The binder covers a patch of short strands and loops on a Staphylococcus sugar O-acetyltransferase, where aromatic side chains lie beside an open strand edge. Structures and outcomes here are computed, not measured: each effect reflects how a model rates the interface it predicts.

The target, possibly one domain of the enzyme: HQWYDANFDKDLEDERVRANDLCFDFNQTRPSDDTKRQAILTELFGYTLENVAINSPFDTDYGWNVNLGKNVFVNSNCYFMDGGGITIGNDVFIGPSCGFYTAHHPLTSKERNAGLELAQPITIGNNIWFGGNVVVTPGVTIGDGSV

The starting minibinder: GDDYIVFVFADPDGNIVVVDAPADPKDFDVEEALEEAKERLEEMGVPNPEAALEEFKQNMEAMKKAQ

Folding the sequences together gives this model.
């Protein structure tokens, strides 16, 4: 257990650097180079994407804690603070400048390593259309039992 | 049952507004869903519902270009 805690802290820091580098590469890739952009997103999220398009700029803390369904569009300038987990279902269209925050403030490395206690997951269902400039806060569920 | 589209907006104060509209999510039903969402926004007293719908239309256009 002790080695796990030390490796977990270092692994999380490395995973944030990994995600930052992939987002940097994605945001520097020409929109017309669809093949490269999709390859970066597949590596960032860690699974095969099914009709997913994301406009740049796009940023996320880890990538691997974002679960996307089919037919998802994310417009430019969106941020996924996925430390607490973000799940998005099918047929979801997200307007520009939206933020999905699983914690109420940016976490330090120490806080991220303890982060399950400080972060709450976001769950977005199916057939959901977001406008622009929407801020989704920790623990929000939209779609199934929304309101 | 009926299919629904959930629309999520930021009001002028930055609060989330959620509106359910009965609609088929297929392309030809998009305009019907937007009209229903407009009616619901007007019933709720949300200011400037036309601006909100324009954001969705522009996002749909951006999605079609990206896909």
């Amino acid at each position: 257990h002790q080695w796990y805690d030390a490796n977990f802290d270092k692994d999380l820091e490395d995973e944030r650097v990994r995600a930052n580098d992939l987002c940097f590469d994605f945001n520097q890739t020409r929109p017309s180079d669809d093949t490269k952009r999709q390859a970066i997103l597949t590596e960032l999220f860690g699974y095969t994407l099914e009709n997913v398009a994301i406009n740049s700029p796009f940023d996320t803390d880890y990538g691997w804690n974002v679960n996307l369904g089919k037919n998802v569009f994310v417009n430019s300038n969106c941020y996924f603070m996925d430390g607490g987990g973000i799940t998005i279902g099918n047929d979801v269209f997200i307007g520009p400048s939206c933020g999905f925050y699983t914690a109420h403030h940016p976490l330090t490395s120490k806080e991220r390593n303890a982060g399950l206690e400080l972060a709450q997951p976001i769950t977005i269902g199916n057939n959901i259309w977001f406008g622009g400039n929407v801020v989704v806060t920790p623990g929000v569920t939209i779609g199934d039992g929304s309101v | 049952g009926d299919d629904y589209i959930v629309f999520v907006f930021a009001d002028p104060d930055g609060n989330i507004v959620v509106v359910d509209a009965p609609a088929d999510p297929k392309d030809f039903d998009v305009e019907e869903a937007l009209e229903e969402a407009k009616e619901r926004l007007e019933e709720m007293g949300v200011p400037n519902p036309e601006a909100a719908l324009e954001e969705f239309k522009q996002n749909m256009e951006a999605m079609k270009k990206a896909q």

The binder's first strand pairs with the target's through backbone hydrogen bonds, from V6 to N127 and W129 and from V8 to W129 and G131. Binder residues I5, F7, V30, F56 and M60 gather around the target's W129, while the second helix runs across its F73 and F93. Each step alters the best design so far and is compared with it. Substitutions always refer to the binder, and the residues they contact belong to the target.

Step 1. What do F7->L and A62->V do, given that F7 rests on W129 and A62 on F73?

Prediction: Binding weakens. L7 still meets W129, but V62 has no steady partner. Leucine offers the tryptophan less surface, and beta-branched valine suits a helix less well than alanine, so either could be responsible.

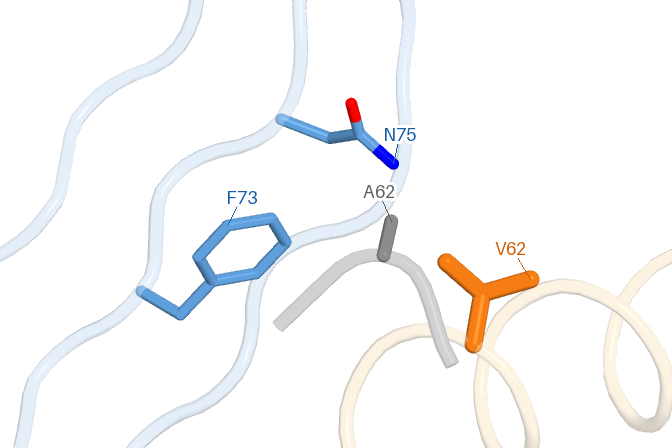
A62->V near the target's F73 and N75, with the old side chain gray, the new one orange and target residues blue. Here and below, any dashes link polar atoms that lie close in one sampled model; the discussion ignores those that don't recur across predictions.

Step 2. P25 sits in a loop with no steady target contact, and A62 touches F73. What follows from P25->A and A62->F?

Prediction: The variant is less likely to bind, by the model, which cannot place it with confidence. Phenylalanine may crowd F73, or losing proline may loosen the loop, but there are no reliable contacts to check.

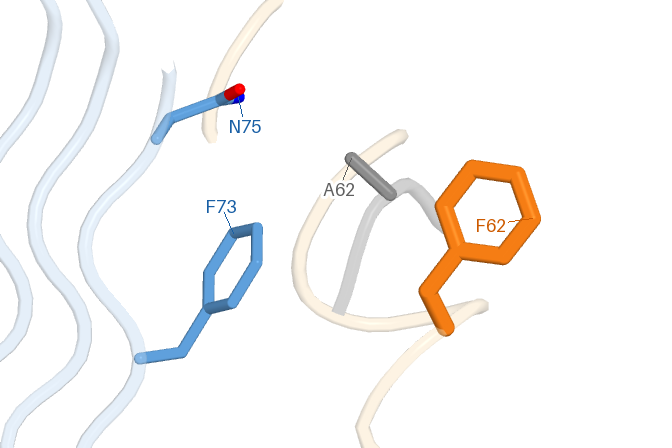
A62->F beside the target's F73 and N75, overlaid on the earlier pose.

Step 3. How does the design take A10->F, where the first strand meets V134, together with P25->L in the loop?

Prediction: Binding is far weaker, and no trustworthy pose emerges. An aromatic ring may be too large beside V134, though the loop proline is also gone again.

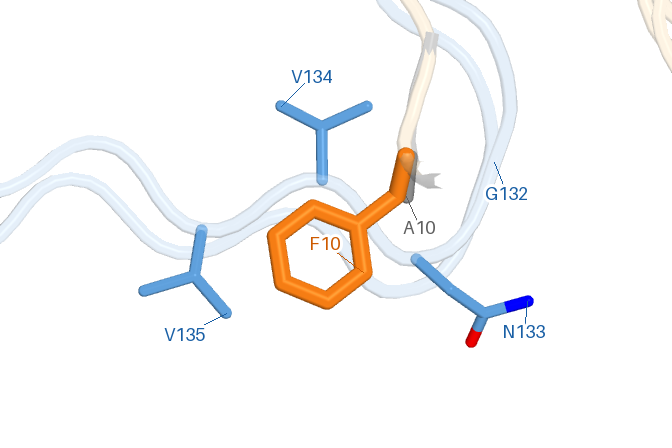
A10->F with target residues G132 to V135.

Step 4. I16, on the second strand, leans on V134 and V136, while loop residues G1 and F28 have no steady partner. What comes of G1->S, I16->L and F28->M?

Prediction: Binding strengthens, and this becomes the best design so far. S1 grazes D144, L16 lightly brushes V134, V135 and V140, and M28 has no steady contact. Elsewhere, M60 gains F93. The binder may be settling differently, but these small shifts do not single out a cause.

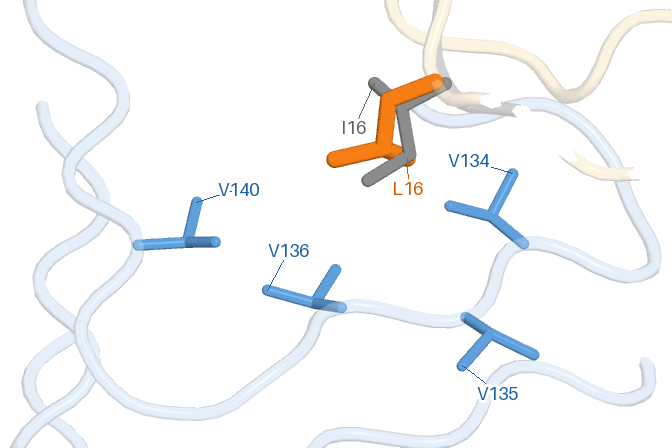
I16->L among the target's V134, V135, V136 and V140.

Step 5. What about A10->I, next to V134, paired with A23->K in a loop that makes no steady contact there?

Prediction: The model finds this version less likely to bind, and it is dropped. I10 keeps V134, K23 skims N127, and S1 adds backbone hydrogen bonds to N127 and D144. These contacts do not explain the decline.

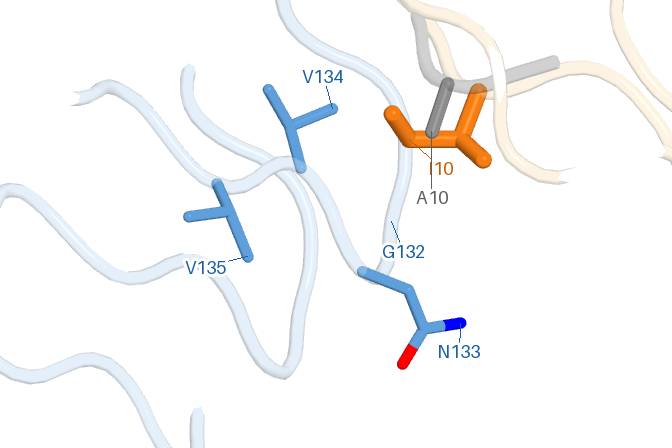
A10->I alongside target residues G132 to V135.

Step 6. A62 lies against F73, and Q67, at the binder's tip, just reaches N51. How do A62->H and Q67->A fare?

Prediction: Together they weaken binding. H62 stays on F73 and A67 still grazes N51, but A66 loses F73 while M63 picks up N71 and V72. The bulkier histidine may shift the end of the helix.

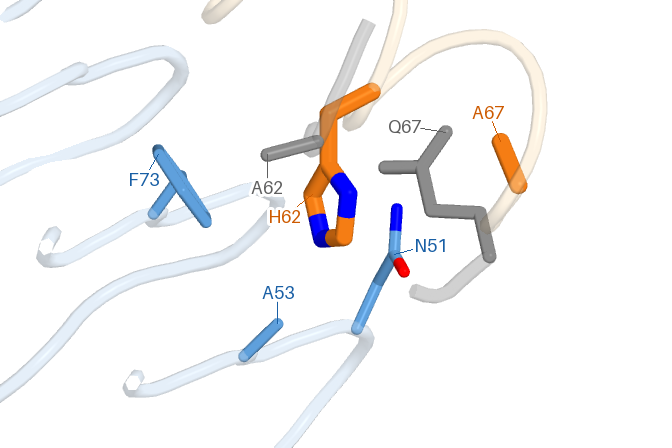
A62->H and Q67->A near the target's N51, A53 and F73, with the earlier binder overlaid on the new pose.

Step 7. V8 bonds to the backbone of W129 and G131 and touches F130 and I142, and A10 meets V134. What happens with V8->P and A10->Q?

Prediction: The design is much less likely to bind, and the model finds no convincing placement. Proline lacks the backbone NH needed for strand pairing, a plausible cause, although glutamine may also be a poor neighbor for V134.

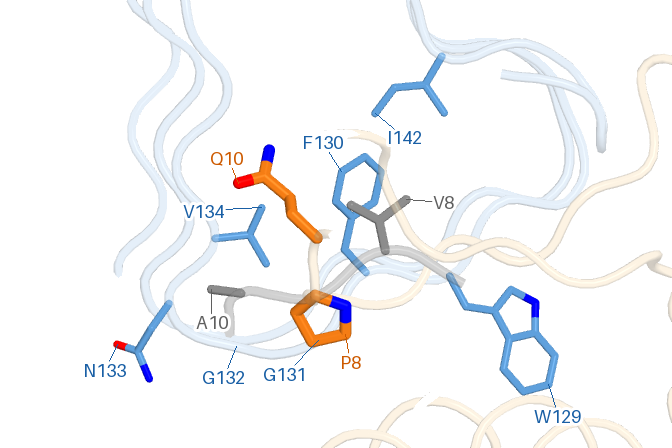
V8->P and A10->Q overlaid on the earlier pose, near the target's W129, F130, G131, V134 and I142.

Step 8. Besides pairing with N127 and W129, V6 now touches I128, D144 and G145, whereas loop residue K26 has no steady partner. What is the effect of V6->T and K26->A?

Prediction: Binding is about unchanged, and the substitutions are not kept. T6 retains the backbone bonds and I128 but lets go of D144 and G145, and A26 stays clear of the target. Threonine is branched like valine, which probably preserves the strand.

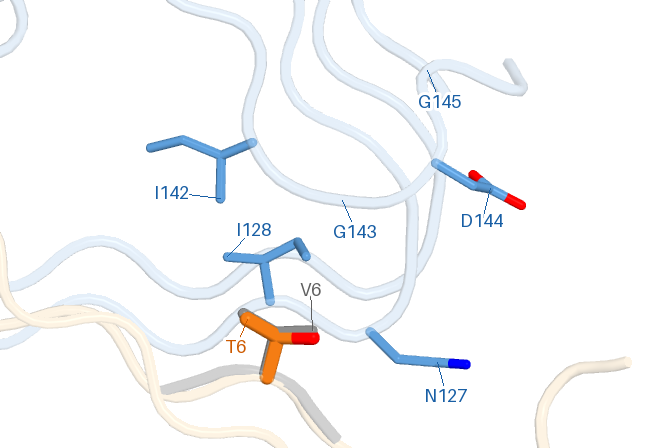
V6->T with the target's N127, I128, D144 and G145.

Step 9. L16 brushes V134, V135 and V140, A62 rests on F73, and Q67 grazes N51. Where do L16->V, A62->Q and Q67->H lead?

Prediction: They lead to weaker binding. Q62 keeps F73 and hydrogen-bonds to N55 and N75, and H67 bonds to N51, but V16 no longer reaches V140 and N59 loses F73. The new polar bonds may not repay the lost packing and the cost of shedding water.

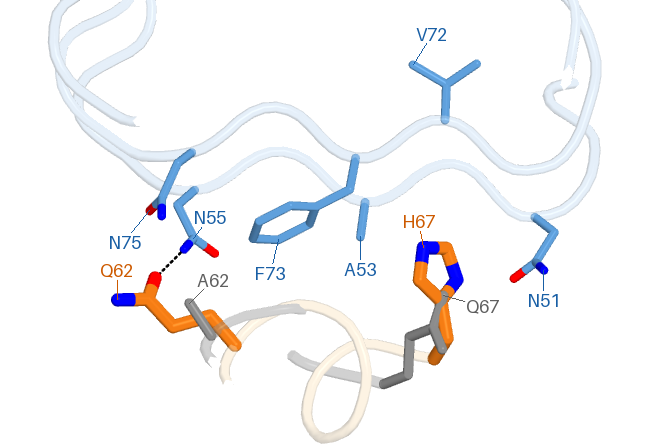
A62->Q and Q67->H with the target's N51, N55, F73 and N75.

Step 10. What if V6->T, in the paired strand beside I128, D144 and G145, comes with M63->Q, where the helix covers F73 and F93?

Prediction: Binding strengthens, and both substitutions are carried forward. T6 behaves as in step 8, and Q63 still lies on both rings. M60 loses F93, but Q67 now touches A53 and hydrogen-bonds to the backbone of N51 and V72. Better anchoring of the tip may explain the gain, though neither substitution is tested alone.

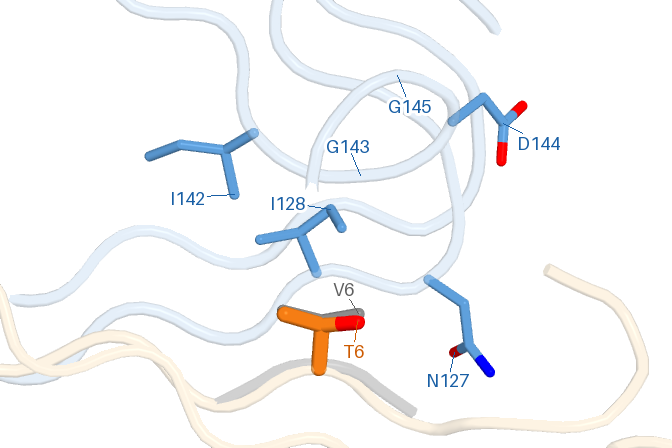
V6->T beside the target's N127, I128 and I142 to G145.

Step 11. Y4 skims N127, I5 sits on W129, and Q67 holds N51, A53 and V72. How does the model judge Y4->F, I5->V and Q67->L?

Prediction: It judges the variant less likely to bind. F4 and V5 keep their partners, but V30 loses W129. L67 spreads over N51, V52, A53, N71, F73 and F93, yet its side chain cannot form glutamine's hydrogen bonds. Losing those bonds, or thinning the cover on W129, could outweigh the wider contact.

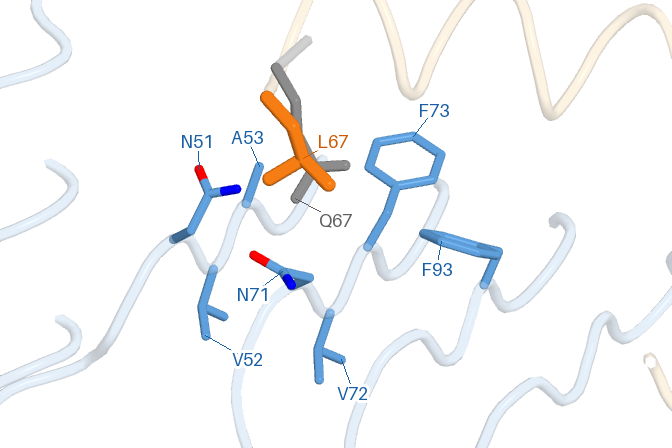
Q67->L among the target's N51, V52, A53, N71, F73 and F93.

Step 12. Both A62 and A66 face F73 from the second helix. What do A62->M and A66->L bring?

Prediction: They weaken binding sharply. L66 stays on F73, but M62 and N59 lose it, and Q67 gives up A53 and its bond to N51. Larger side chains probably keep the helix from lying close to the ring.

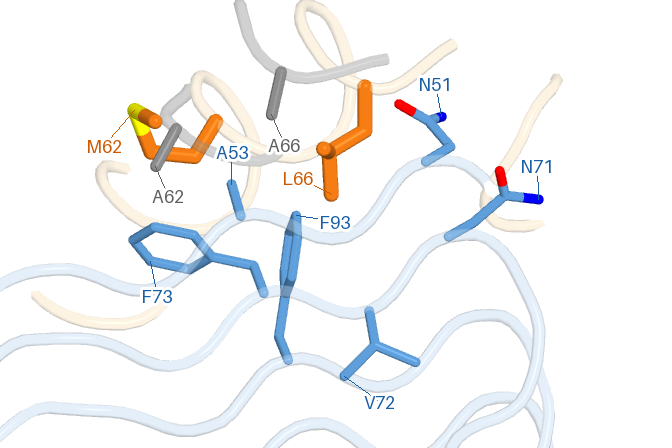
A62->M and A66->L near the target's N51, A53, F73 and F93, with the earlier binder overlaid on the new pose.

Step 13. N59 touches F73 and G95 and hydrogen-bonds to N75, and A66 also touches F73. What results from N59->T and A66->F?

Prediction: Weaker binding results. T59 meets F93 and G95 but makes no bond to N75. F66 reaches A53 as well as F73, while Q67 loses A53 and both backbone bonds, suggesting that the new ring displaces it.

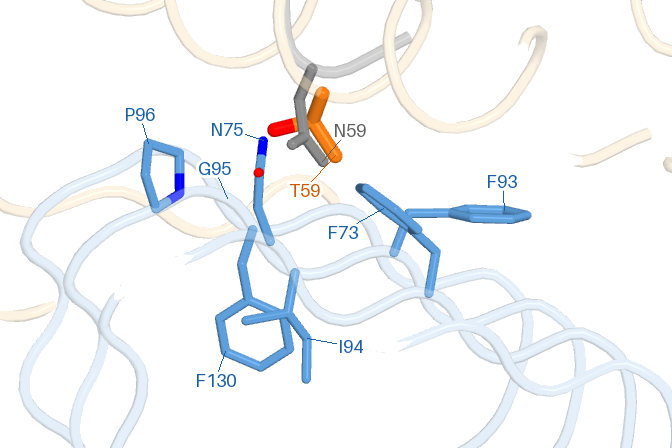
N59->T with the target's F73, N75, F93 and G95.

Step 14. F56 covers W129, F130 and G131, and Q67 bonds to the backbone of N51 and V72. How do F56->Y and Q67->M play out?

Prediction: By the model, binding becomes less likely. Y56 keeps its neighbors and adds a hydrogen bond to the W129 backbone, while M67 touches N51, N71 and F73 without bonding. As in step 11, removing the terminal amide may be the cost, though the tyrosine could contribute.

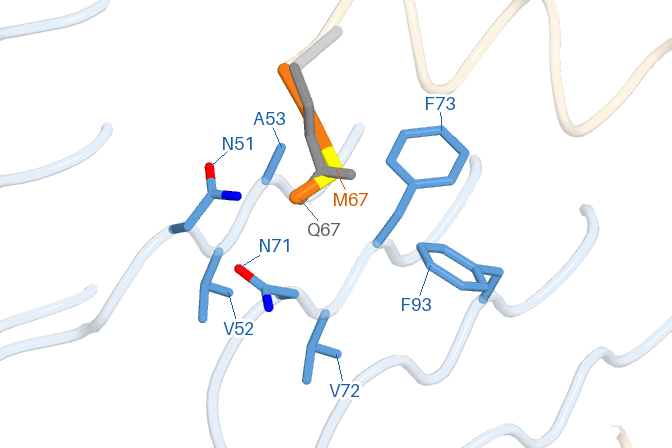
Q67->M near the target's N51, N71, V72 and F73.

Step 15. What happens when A10->I, beside V134, is joined by K38->R, at a first-helix position with no steady target contact?

Prediction: The design is more likely to bind and becomes the best design so far. I10 rests on V134, and R38 stays off the target. Elsewhere, A33 gains W129, M60 regains F93, and N59 bonds to the backbone of I94, suggesting a snugger overall fit. A10->I is also part of the unsuccessful step 5, so its value may depend on its company.

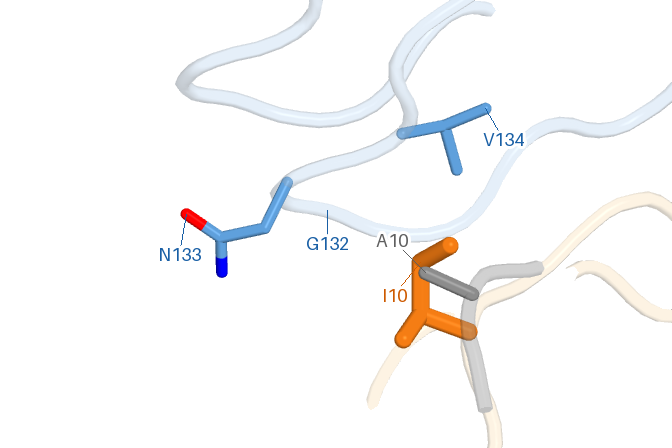
A10->I next to the target's G132, N133 and V134.

Step 16. With I10 on V134 and A66 on F73, what do I10->M and A66->F do?

Prediction: Binding weakens greatly. M10 keeps V134 and F66 touches N55 and F73, but A33 leaves W129, and the bonds from N59 to I94 and Q67 to N51 disappear. Bulk at position 66 again seems to unseat the tip, and flexible methionine may add to the loss.

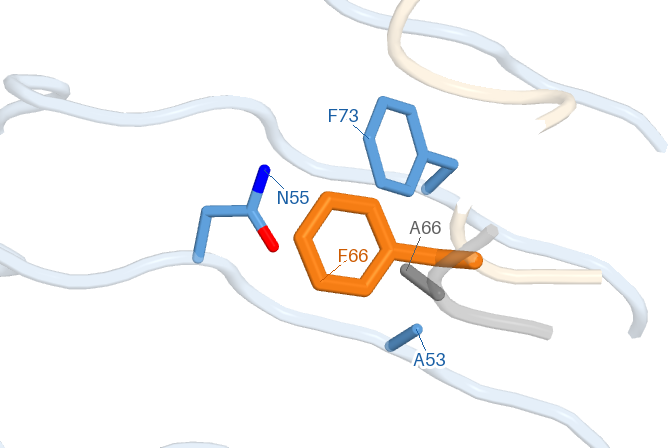
A66->F with the target's A53, N55 and F73.

Step 17. V8 pairs with the target strand and touches F130 and I142, and I10 meets V134. What comes of V8->L and I10->V?

Prediction: This variant is far less likely to bind. L8 keeps the backbone bonds and side-chain partners and adds V134, which V10 also touches. The contacts do not account for so large a drop, though leucine may fit the space less well and favors strands less than valine.

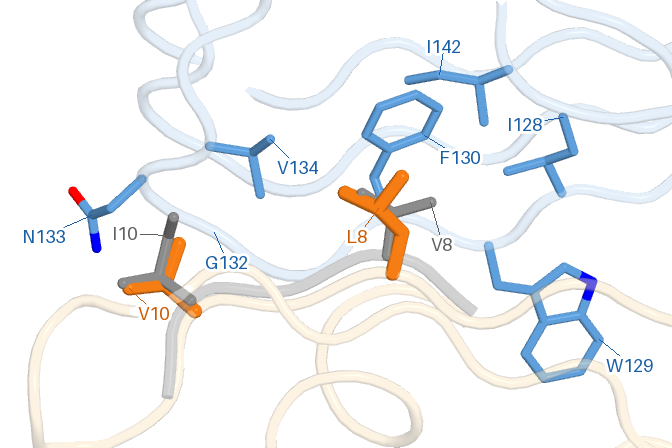
V8->L and I10->V among the target's W129, F130, V134 and I142.

Step 18. M60 spans F93 and W129, and A66 lies on F73. How does the design respond to M60->L and A66->F?

Prediction: Binding is much weaker. L60 keeps both partners, L34 gains W129, and F66 meets A53 and F73. However, N59 loses its bond to I94, and Q67 loses A53 and its bond to N51. That last bond vanishes whenever position 66 is enlarged, which points to crowding without clearing M60->L.

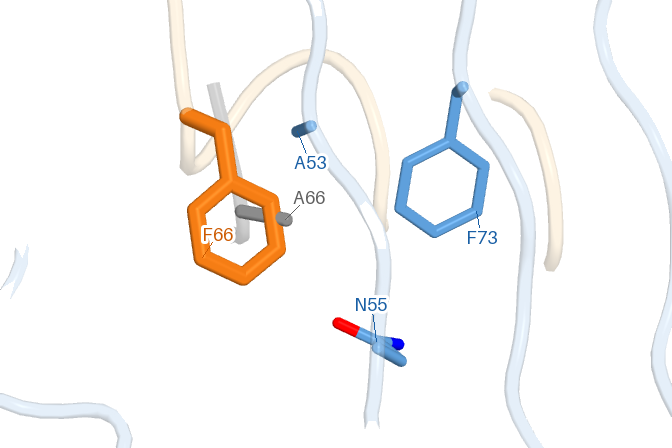
A66->F beside the target's A53, N55 and F73.

The best design overall is the one from step 15, carrying G1->S, V6->T, A10->I, I16->L, F28->M, K38->R and M63->Q. The model is confident in its interface and rates it far more likely to bind than the starting design.

Its sequence: SDDYITFVFIDPDGNLVVVDAPADPKDMDVEEALEEARERLEEMGVPNPEAALEEFKQNMEAQKKAQ

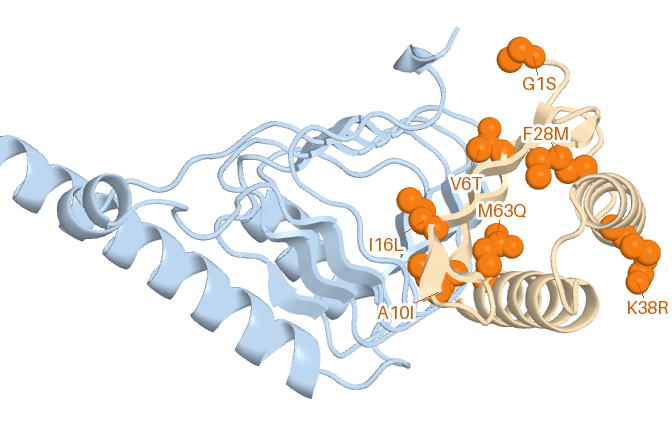
The whole final complex, with the target pale blue, the binder pale orange and side chains that differ from the start as orange spheres.

What does this target want from a binder? Since substitutions always come in groups, the lessons for single positions are inferences. The predictions favor a strand paired with the target's N127, W129 and G131, with beta-branched residues on the binder: threonine or valine at 6, and valine at 8 against F130 and I142. Beside the target's V134, the best design has isoleucine at 10. The target's W129 calls for a hydrophobic surround, supplied by the binder's I5, F7, V30, A33, F56 and M60.

Along the second helix, the predictions favor small alanines at 62 and 66 against the target's F73, with Q63 lying across F73 and F93. Polar side chains serve where they meet specific partners: the binder's E55 with the G132 backbone, N59 with N75 and the I94 backbone, and Q67 with the backbone of N51 and V72. The predictions argue against proline or leucine at 8, bulk at 62 or 66, and a hydrophobic replacement for Q67, even when the change adds contacts.